Interviewer: The target is a lumazine-binding protein from Chryseobacterium.

Its sequence: MKKIASVFFLLFYCFFYSQDLKVSDEEIYEVINFIIKDGSQKTFKEIKIITEDPNVKSDSKYYEDKILKEFFNVKDLKVIKDQYKTINDFVLNPKYILNLRIIHKEKLLSYSPSPISFWTEFNKKHGNVAFMFVGKPLFTSDKKRVIINYGYYCGGLCGKGERVILKKEKNIWVIEKVVSGFIS

The starting minibinder: MTMLDVTPEDYLDHYEGDKPIFTEQYRARFGQDAPDAEVKERFDRFFTQFWGFLESLKESLENQ

Here is the predicted structure of the unmutated complex.
Amino acid sequence: MKKIASVFFLLFYCFFYSQDLKVSDEEIYEVINFIIKDGSQKTFKEIKIITEDPNVKSDSKYYEDKILKEFFNVKDLKVIKDQYKTINDFVLNPKYILNLRIIHKEKLLSYSPSPISFWTEFNKKHGNVAFMFVGKPLFTSDKKRVIINYGYYCGGLCGKGERVILKKEKNIWVIEKVVSGFIS
Amino acid sequence: MTMLDVTPEDYLDHYEGDKPIFTEQYRARFGQDAPDAEVKERFDRFFTQFWGFLESLKESLENQ
Repeated sequence: MKKIASVFFLLFYCFFYSQDLKVSDEEIYEVINFIIKDGSQKTFKEIKIITEDPNVKSDSKYYEDKILKEFFNVKDLKVIKDQYKTINDFVLNPKYILNLRIIHKEKLLSYSPSPISFWTEFNKKHGNVAFMFVGKPLFTSDKKRVIINYGYYCGGLCGKGERVILKKEKNIWVIEKVVSGFIS
Repeated sequence: MTMLDVTPEDYLDHYEGDKPIFTEQYRARFGQDAPDAEVKERFDRFFTQFWGFLESLKESLENQ
């Protein structure tokens, strides 16, 4: 009895910790298309281009950690952290984004090594338009909350970025909380 | 990989070269001329923010 109960507990424990959350492209792009729509309503310059958020420098603020612990239990923080491990492998799929031109991180970076030369080259190639950046959506296990980075740049003196918690209510995504952000 | 090694001298060259652009963009956005202090403050925020974004792109690609 004691050894059988211990083996069952270990098998049950391994089962829970070996399960990876599976998120379909349809689920991912439902979120991303909500972000595209919301972001397009907030800028006066046309957004014609989208790229992946780098996600590398946005995660370590003490204030953000406090807010995340208010919104996510320990299980969901673990599920989100596991999804974060491959965040830099996230690549936008053109099948699911119809009204924006995707320019991936590598190509975008190739325009110039400096912020000022970048916008000269960008505007020469694309006109007087903005680009959006969007990160990999990180889901809770029930898929009813997402944490995601997004924003846009529109040249000098024109940019906004946010890290947000989204909530799905009655099959509709809404912004539940702005965790952090910038406006320039 | 660091594609951008910006010295204080490079920073000043970027600011002086782009000050007319930021001044013009400010006028277009707000309908009035910016004080020089506000143009500089906005340039410093833009440069820091967008430079940080470009550095994050480099770091992201290095970690793939």

All structures and binding outcomes discussed here are computational predictions, not assay results.

The first mutant changes the binder's F to I at position 50 and E to L at position 59. In the second helix, F50 touches target P115, F118, W119, F131 and Y153, and E59 touches target V56. Can I order it without worrying about losing binding?

Designer: No, predicted binding drops below that of the parent, meaning the best design so far. No reliable bound arrangement emerges. Isoleucine may fill that aromatic pocket poorly, but either replacement could be responsible.

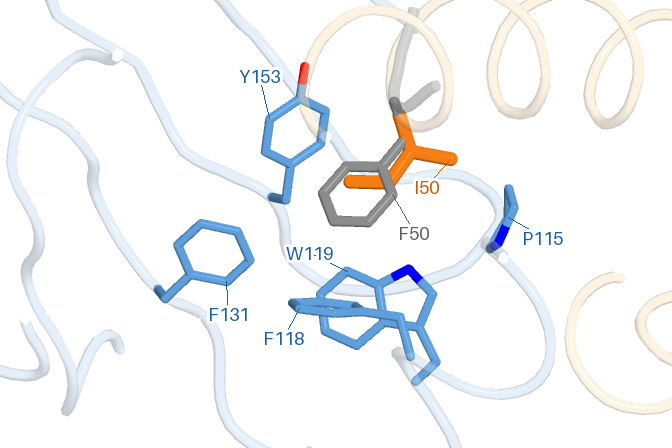
F to I at position 50 among target P115, F118, W119, F131 and Y153, with the old side chain gray, the new one orange and target residues blue. Throughout, dashed lines are the polar contacts of just the one model drawn; the discussion ignores those that don't recur across predictions.

Interviewer: What's the verdict on L to K at position 54 with E to R at position 59? Binder L54 rests against target P115 and F118, and E59 against target V56.

Designer: Unfavorable: much weaker predicted binding, with no dependable placement. Burying lysine's charge against nonpolar rings is a plausible cost, though the arginine may contribute.

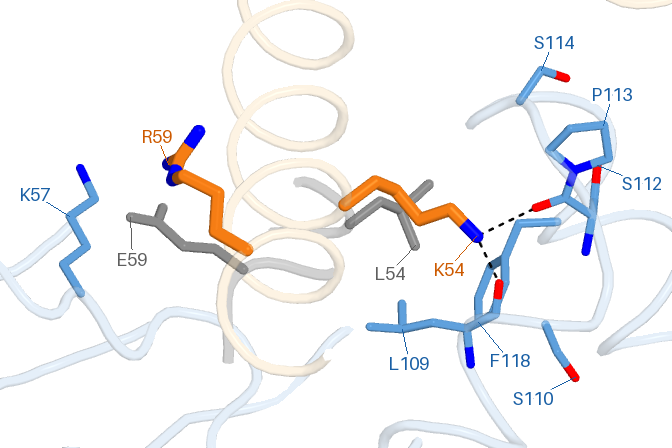
L to K at position 54 and E to R at position 59, with target K57, L109, P113 and F118.

Interviewer: Would L to E at position 54 alone, replacing that same leucine, change binding?

Designer: Yes, it is predicted to bind more weakly, and its position is uncertain. With both charges faring poorly, this patch probably prefers a hydrophobic partner.

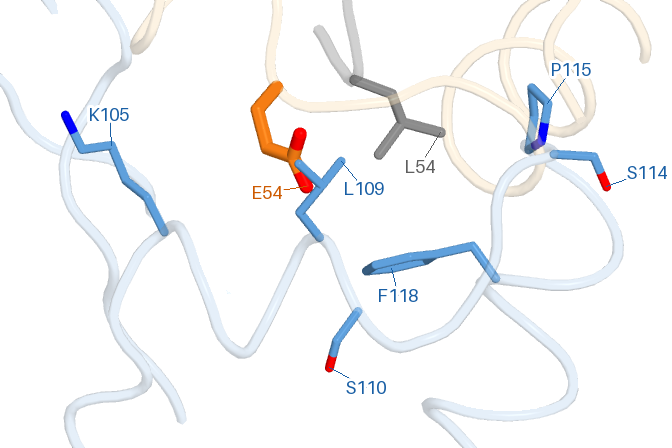
L to E at position 54, overlaid on the parent's pose, near target P115 and F118.

Interviewer: Does F to L at position 50, in the aromatic pocket, strengthen or weaken the complex?

Designer: It weakens the modelled complex and leaves the contacts unresolved. Leucine is still nonpolar, so hydrophobicity alone seems insufficient here.

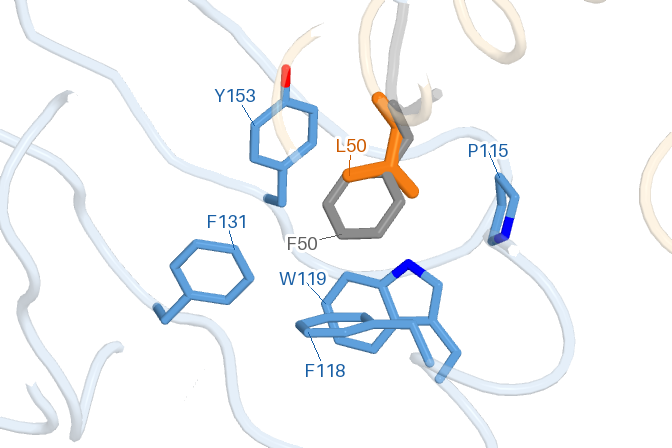
F to L at position 50 among target F118, W119, F131 and Y153.

Interviewer: Take H to V at position 14 with F to V at position 53. Binder H14, in the first helix, touches target I116, while F53 meets target P54, F131, F133 and Y153. Is this a stronger binder than the parent, or a weaker one?

Designer: A far weaker one in the prediction, without a trustworthy pose. Valine probably leaves a gap where the F53 ring meets the target's aromatics, but neither replacement is isolated.

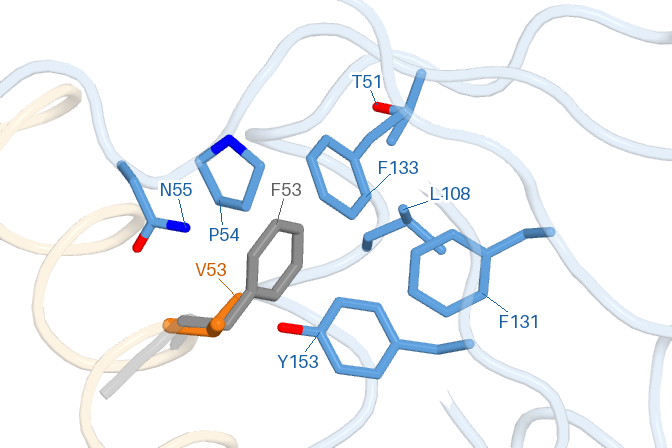
F to V at position 53 beside target P54, F131, F133 and Y153.

Interviewer: Can I safely order Q to M at position 49 with K to D at position 58? The original residues touch target F182 and L109, respectively.

Designer: No, binding is expected to drop, and the new contacts are unclear. Aspartate lacks lysine's long carbon chain to lay against a leucine, which may matter, though the methionine could also be at fault.

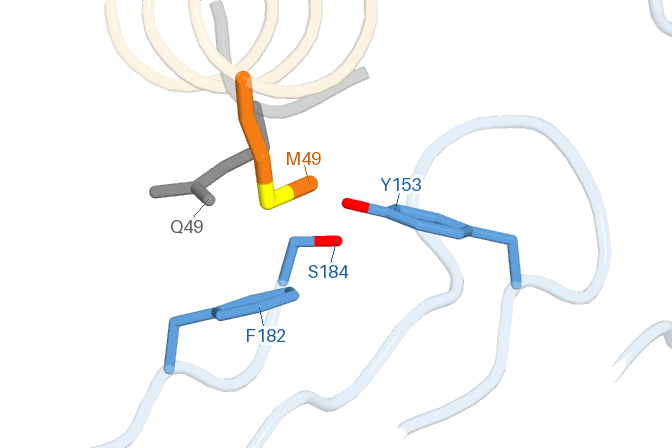
Q to M at position 49 near target Y153, F182 and S184.

Interviewer: What's the verdict on F to I at position 50 by itself, back in the aromatic pocket?

Designer: Unfavorable: weaker computed binding, with no settled pose. This replacement is therefore harmful without any change at position 59. Like leucine, isoleucine presumably cannot match a broad, flat ring.

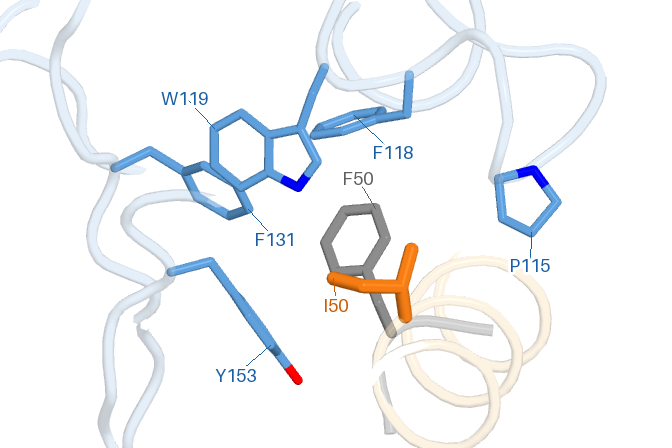
F to I at position 50 among target P115, F118, W119, F131 and Y153.

Interviewer: Would R to V at position 45 with Q to I at position 49 change binding? In the second helix, R45 has no consistent partner on the target, and Q49 touches target F182.

Designer: Yes, this mutant is predicted to bind far more strongly and becomes the parent. V45 meets target S184, and I49 lies against target Y153, F182 and S184. The binder's N-terminal T2, M3 and L4 also engage target L109 and S110, including a backbone hydrogen bond, while binder L61 loses target K105. Compact nonpolar side chains probably suit these target strands, but the credit belongs to the pair.

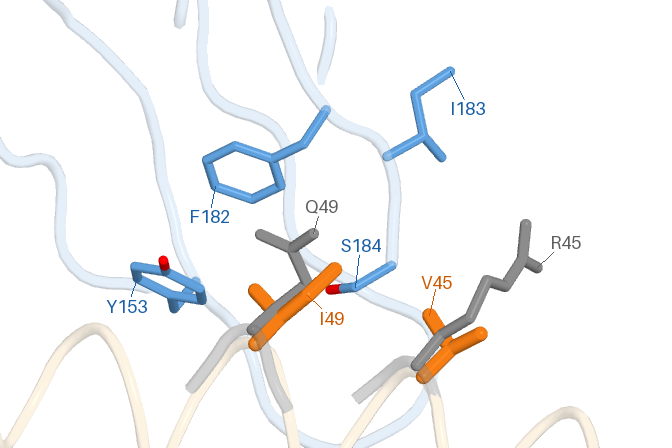
R to V at position 45 and Q to I at position 49, with target Y153, F182 and S184.

Interviewer: Binder W51 touches target P115 in this parent. Does W to F at position 51 strengthen or weaken the complex?

Designer: It greatly weakens the predicted complex. F51 still reaches the proline, but the binder's N-terminus loses target L109 and S110. The larger ring may help support that segment.

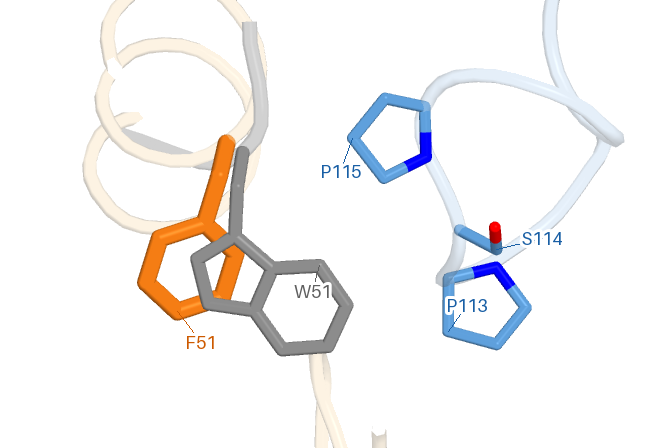
W to F at position 51 beside target P113, S114 and P115.

Interviewer: In the first helix, D18 hydrogen-bonds to target S114 and the backbone of target I116, and also rests against that isoleucine. Does D to W at position 18 make a stronger or weaker binder?

Designer: A much weaker one, as modelled. W18 touches target P115, I116 and W119, but the hydrogen bonds vanish, as do the N-terminal contacts with target L109 and S110. Added nonpolar surface apparently cannot replace those polar bonds.

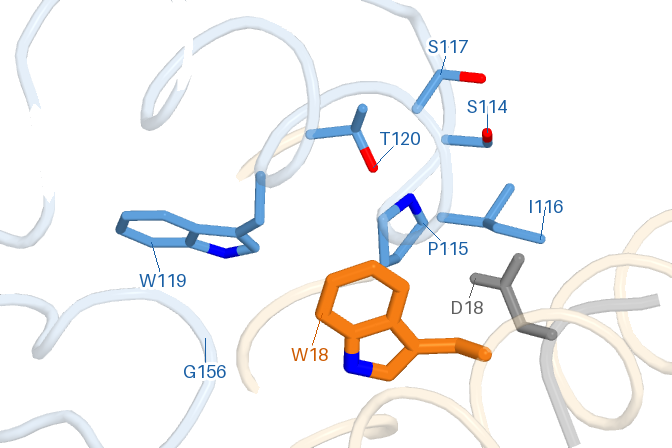
D to W at position 18 near target S114, P115, I116 and W119.

Interviewer: Binder H14 now sits against target P113 and S114. Can I order H to I at position 14 without losing binding?

Designer: Yes, predicted binding improves, and this becomes the parent. I14 touches the same residues, so the contacts alone don't explain the gain. A nonpolar side chain may suit the proline better.

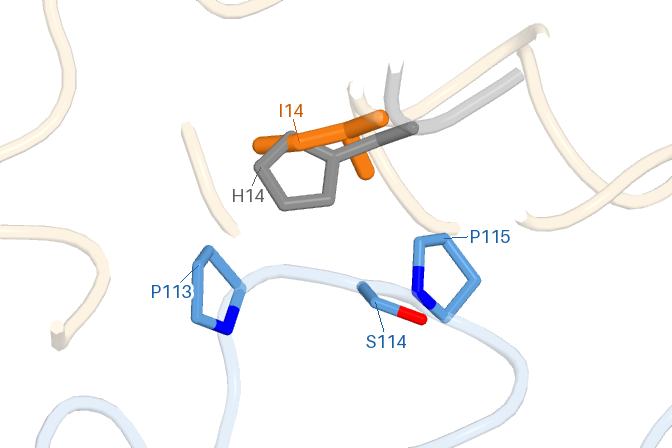
H to I at position 14 beside target P113, S114 and P115.

Interviewer: What's the verdict on F to M at position 22 with Q to F at position 64? The first helix's F22 touches target I116 and L157, and the terminal Q64 hydrogen-bonds to the backbone of target N88.

Designer: Unfavorable: much weaker predicted binding, and no credible docking. Losing either the ring between those hydrophobic residues or the terminal hydrogen bond could account for it.

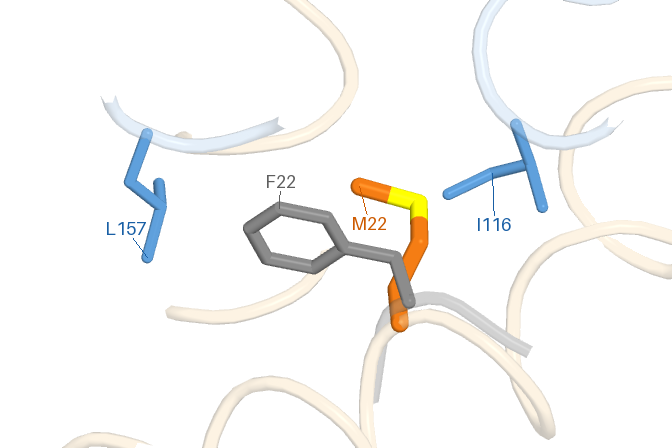
F to M at position 22, overlaid on the parent's pose, with target I116 and L157.

Interviewer: Would I to Y at position 49 with Q to V at position 64 change binding? I49 touches target Y153, F182 and S184, and Q64 has that bond to target N88.

Designer: Yes, computed binding is far weaker. Y49 keeps target F182 and makes a backbone hydrogen bond with target Y153, while V64 finds no stable partner. The binder shifts and loses N-terminal contacts. Tyrosine may be too bulky, though its effect isn't isolated.

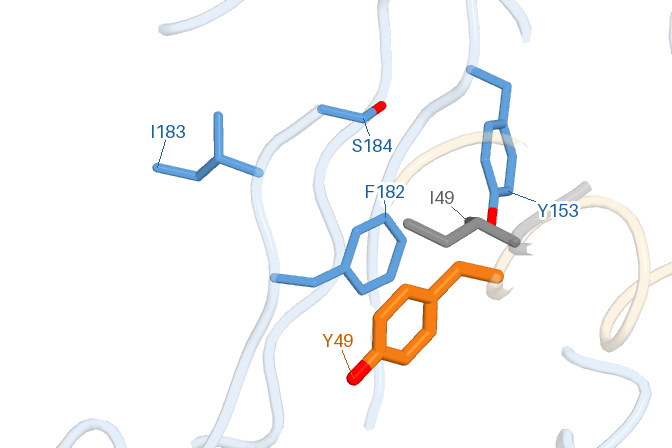
I to Y at position 49 near target Y153, F182 and S184.

Interviewer: Does I to F at position 14 with E to V at position 59 strengthen or weaken the complex? I14 touches target P113 and S114, while E59 touches target V56 and hydrogen-bonds to target S58.

Designer: Neither, by prediction, so the parent stays. Both new residues keep the packing partners, although the hydrogen bond goes and binder M1 loses target P113. Both positions seem tolerant, unless opposing effects cancel.

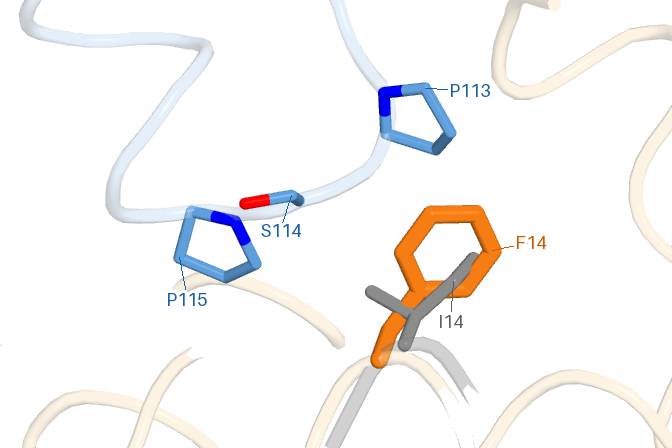
I to F at position 14 beside target P113, S114 and P115.

Interviewer: Consider F to M at position 50 with S to Q at position 60. F50 fills the aromatic pocket, while S60 touches target P54 and hydrogen-bonds to its backbone and to target K105. Stronger or weaker?

Designer: Far weaker in the prediction, with no reliable geometry. The other mutants at position 50 make the missing ring the likely cause, though this pair cannot establish that.

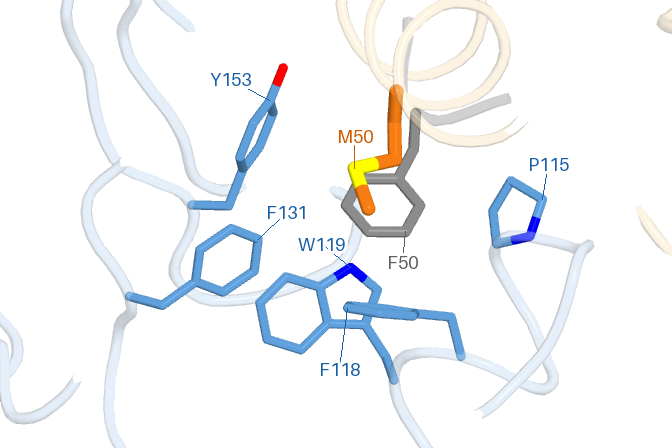
F to M at position 50 among target F118, W119, F131 and Y153.

Interviewer: Can I safely order S to A at position 56 with S to Q at position 60? S56 touches target P54 and V56, and S60 has those bonds to target P54 and K105.

Designer: Yes, binding is expected to improve, and this becomes the parent. A56 touches target P54, and Q60 lies against target P54 and K105 without serine's hydrogen bonds. Binder F53 gains target L108, while E59 loses target V56. Both new residues favor helices more than serine does, which may help. This also points to methionine as the previous mutant's problem.

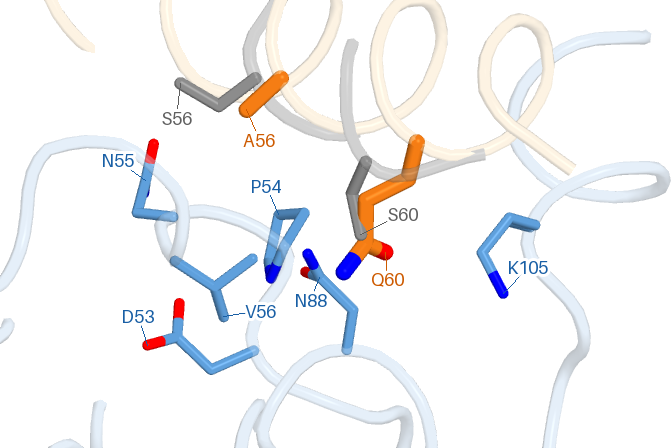
S to A at position 56 and S to Q at position 60, with target P54, V56 and K105.

Interviewer: What's the verdict on V to L at position 45 with N to S at position 63? V45 touches target S184, and N63, ending the second helix, has no lasting target contact.

Designer: Indifferent: no real change in predicted binding, so the parent stays. L45 only grazes target I183 and S184, and S63 remains unengaged. Both probably lie too near the rim for these modest changes to matter.

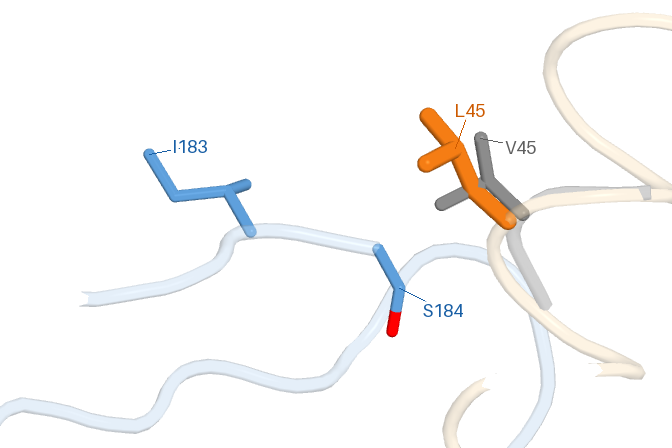
V to L at position 45 near target I183 and S184.

Interviewer: Would D to E at position 18 with L to I at position 61 change binding? D18 bonds to target S114 and the I116 backbone, and L61 touches target K105, E106 and L109.

Designer: Yes, modelled binding is much weaker. Yet E18 keeps the hydrogen bonds and I61 keeps its partners, so their contacts explain little. Binder I14 loses target P113, and F22 loses target I116. The longer glutamate may displace the first helix, or the branched isoleucine may strain the second.

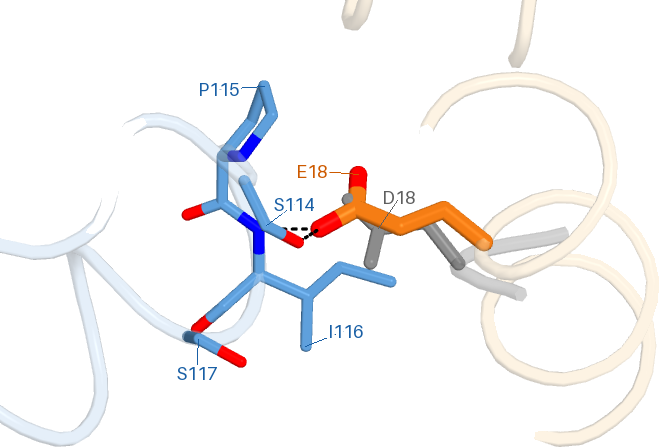
D to E at position 18 beside target S114, P115 and I116.

Interviewer: Which design comes out best overall?

Designer: The current parent, predicted to bind far better than the start. It carries H to I at position 14, R to V at position 45, Q to I at position 49, S to A at position 56 and S to Q at position 60.

Its sequence: MTMLDVTPEDYLDIYEGDKPIFTEQYRARFGQDAPDAEVKERFDVFFTIFWGFLEALKEQLENQ

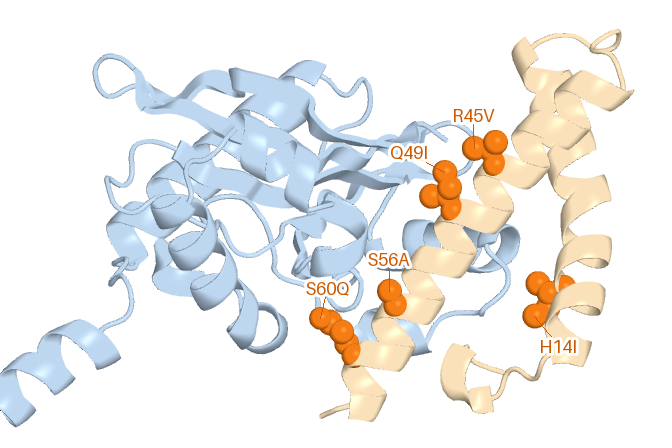
The whole final complex, with the target pale blue, the binder pale orange and side chains that differ from the start as orange spheres.

Interviewer: What does this target want from a binder?

Designer: The predictions favor a hydrophobic face on the second helix, centered on F50 in the pocket formed by target P115, F118, W119, F131 and Y153. Beside it, they favor nonpolar L54 and, on less direct evidence, aromatic F53. Binder V45 with I49 suits the patch around target F182 and S184, while A56 with Q60 suits the area around target P54.

On the first helix, they favor a short hydrogen-bonding aspartate at position 18 and a hydrophobic residue at position 14. Binder W51 is worth keeping, possibly to support the N-terminal contacts, and F22 probably is too.

They argue against aliphatic residues at position 50, charge at position 54, a smaller ring at position 51, and extra bulk at position 18 or perhaps 49. Positions 59 and 63 appear to leave more room for variation.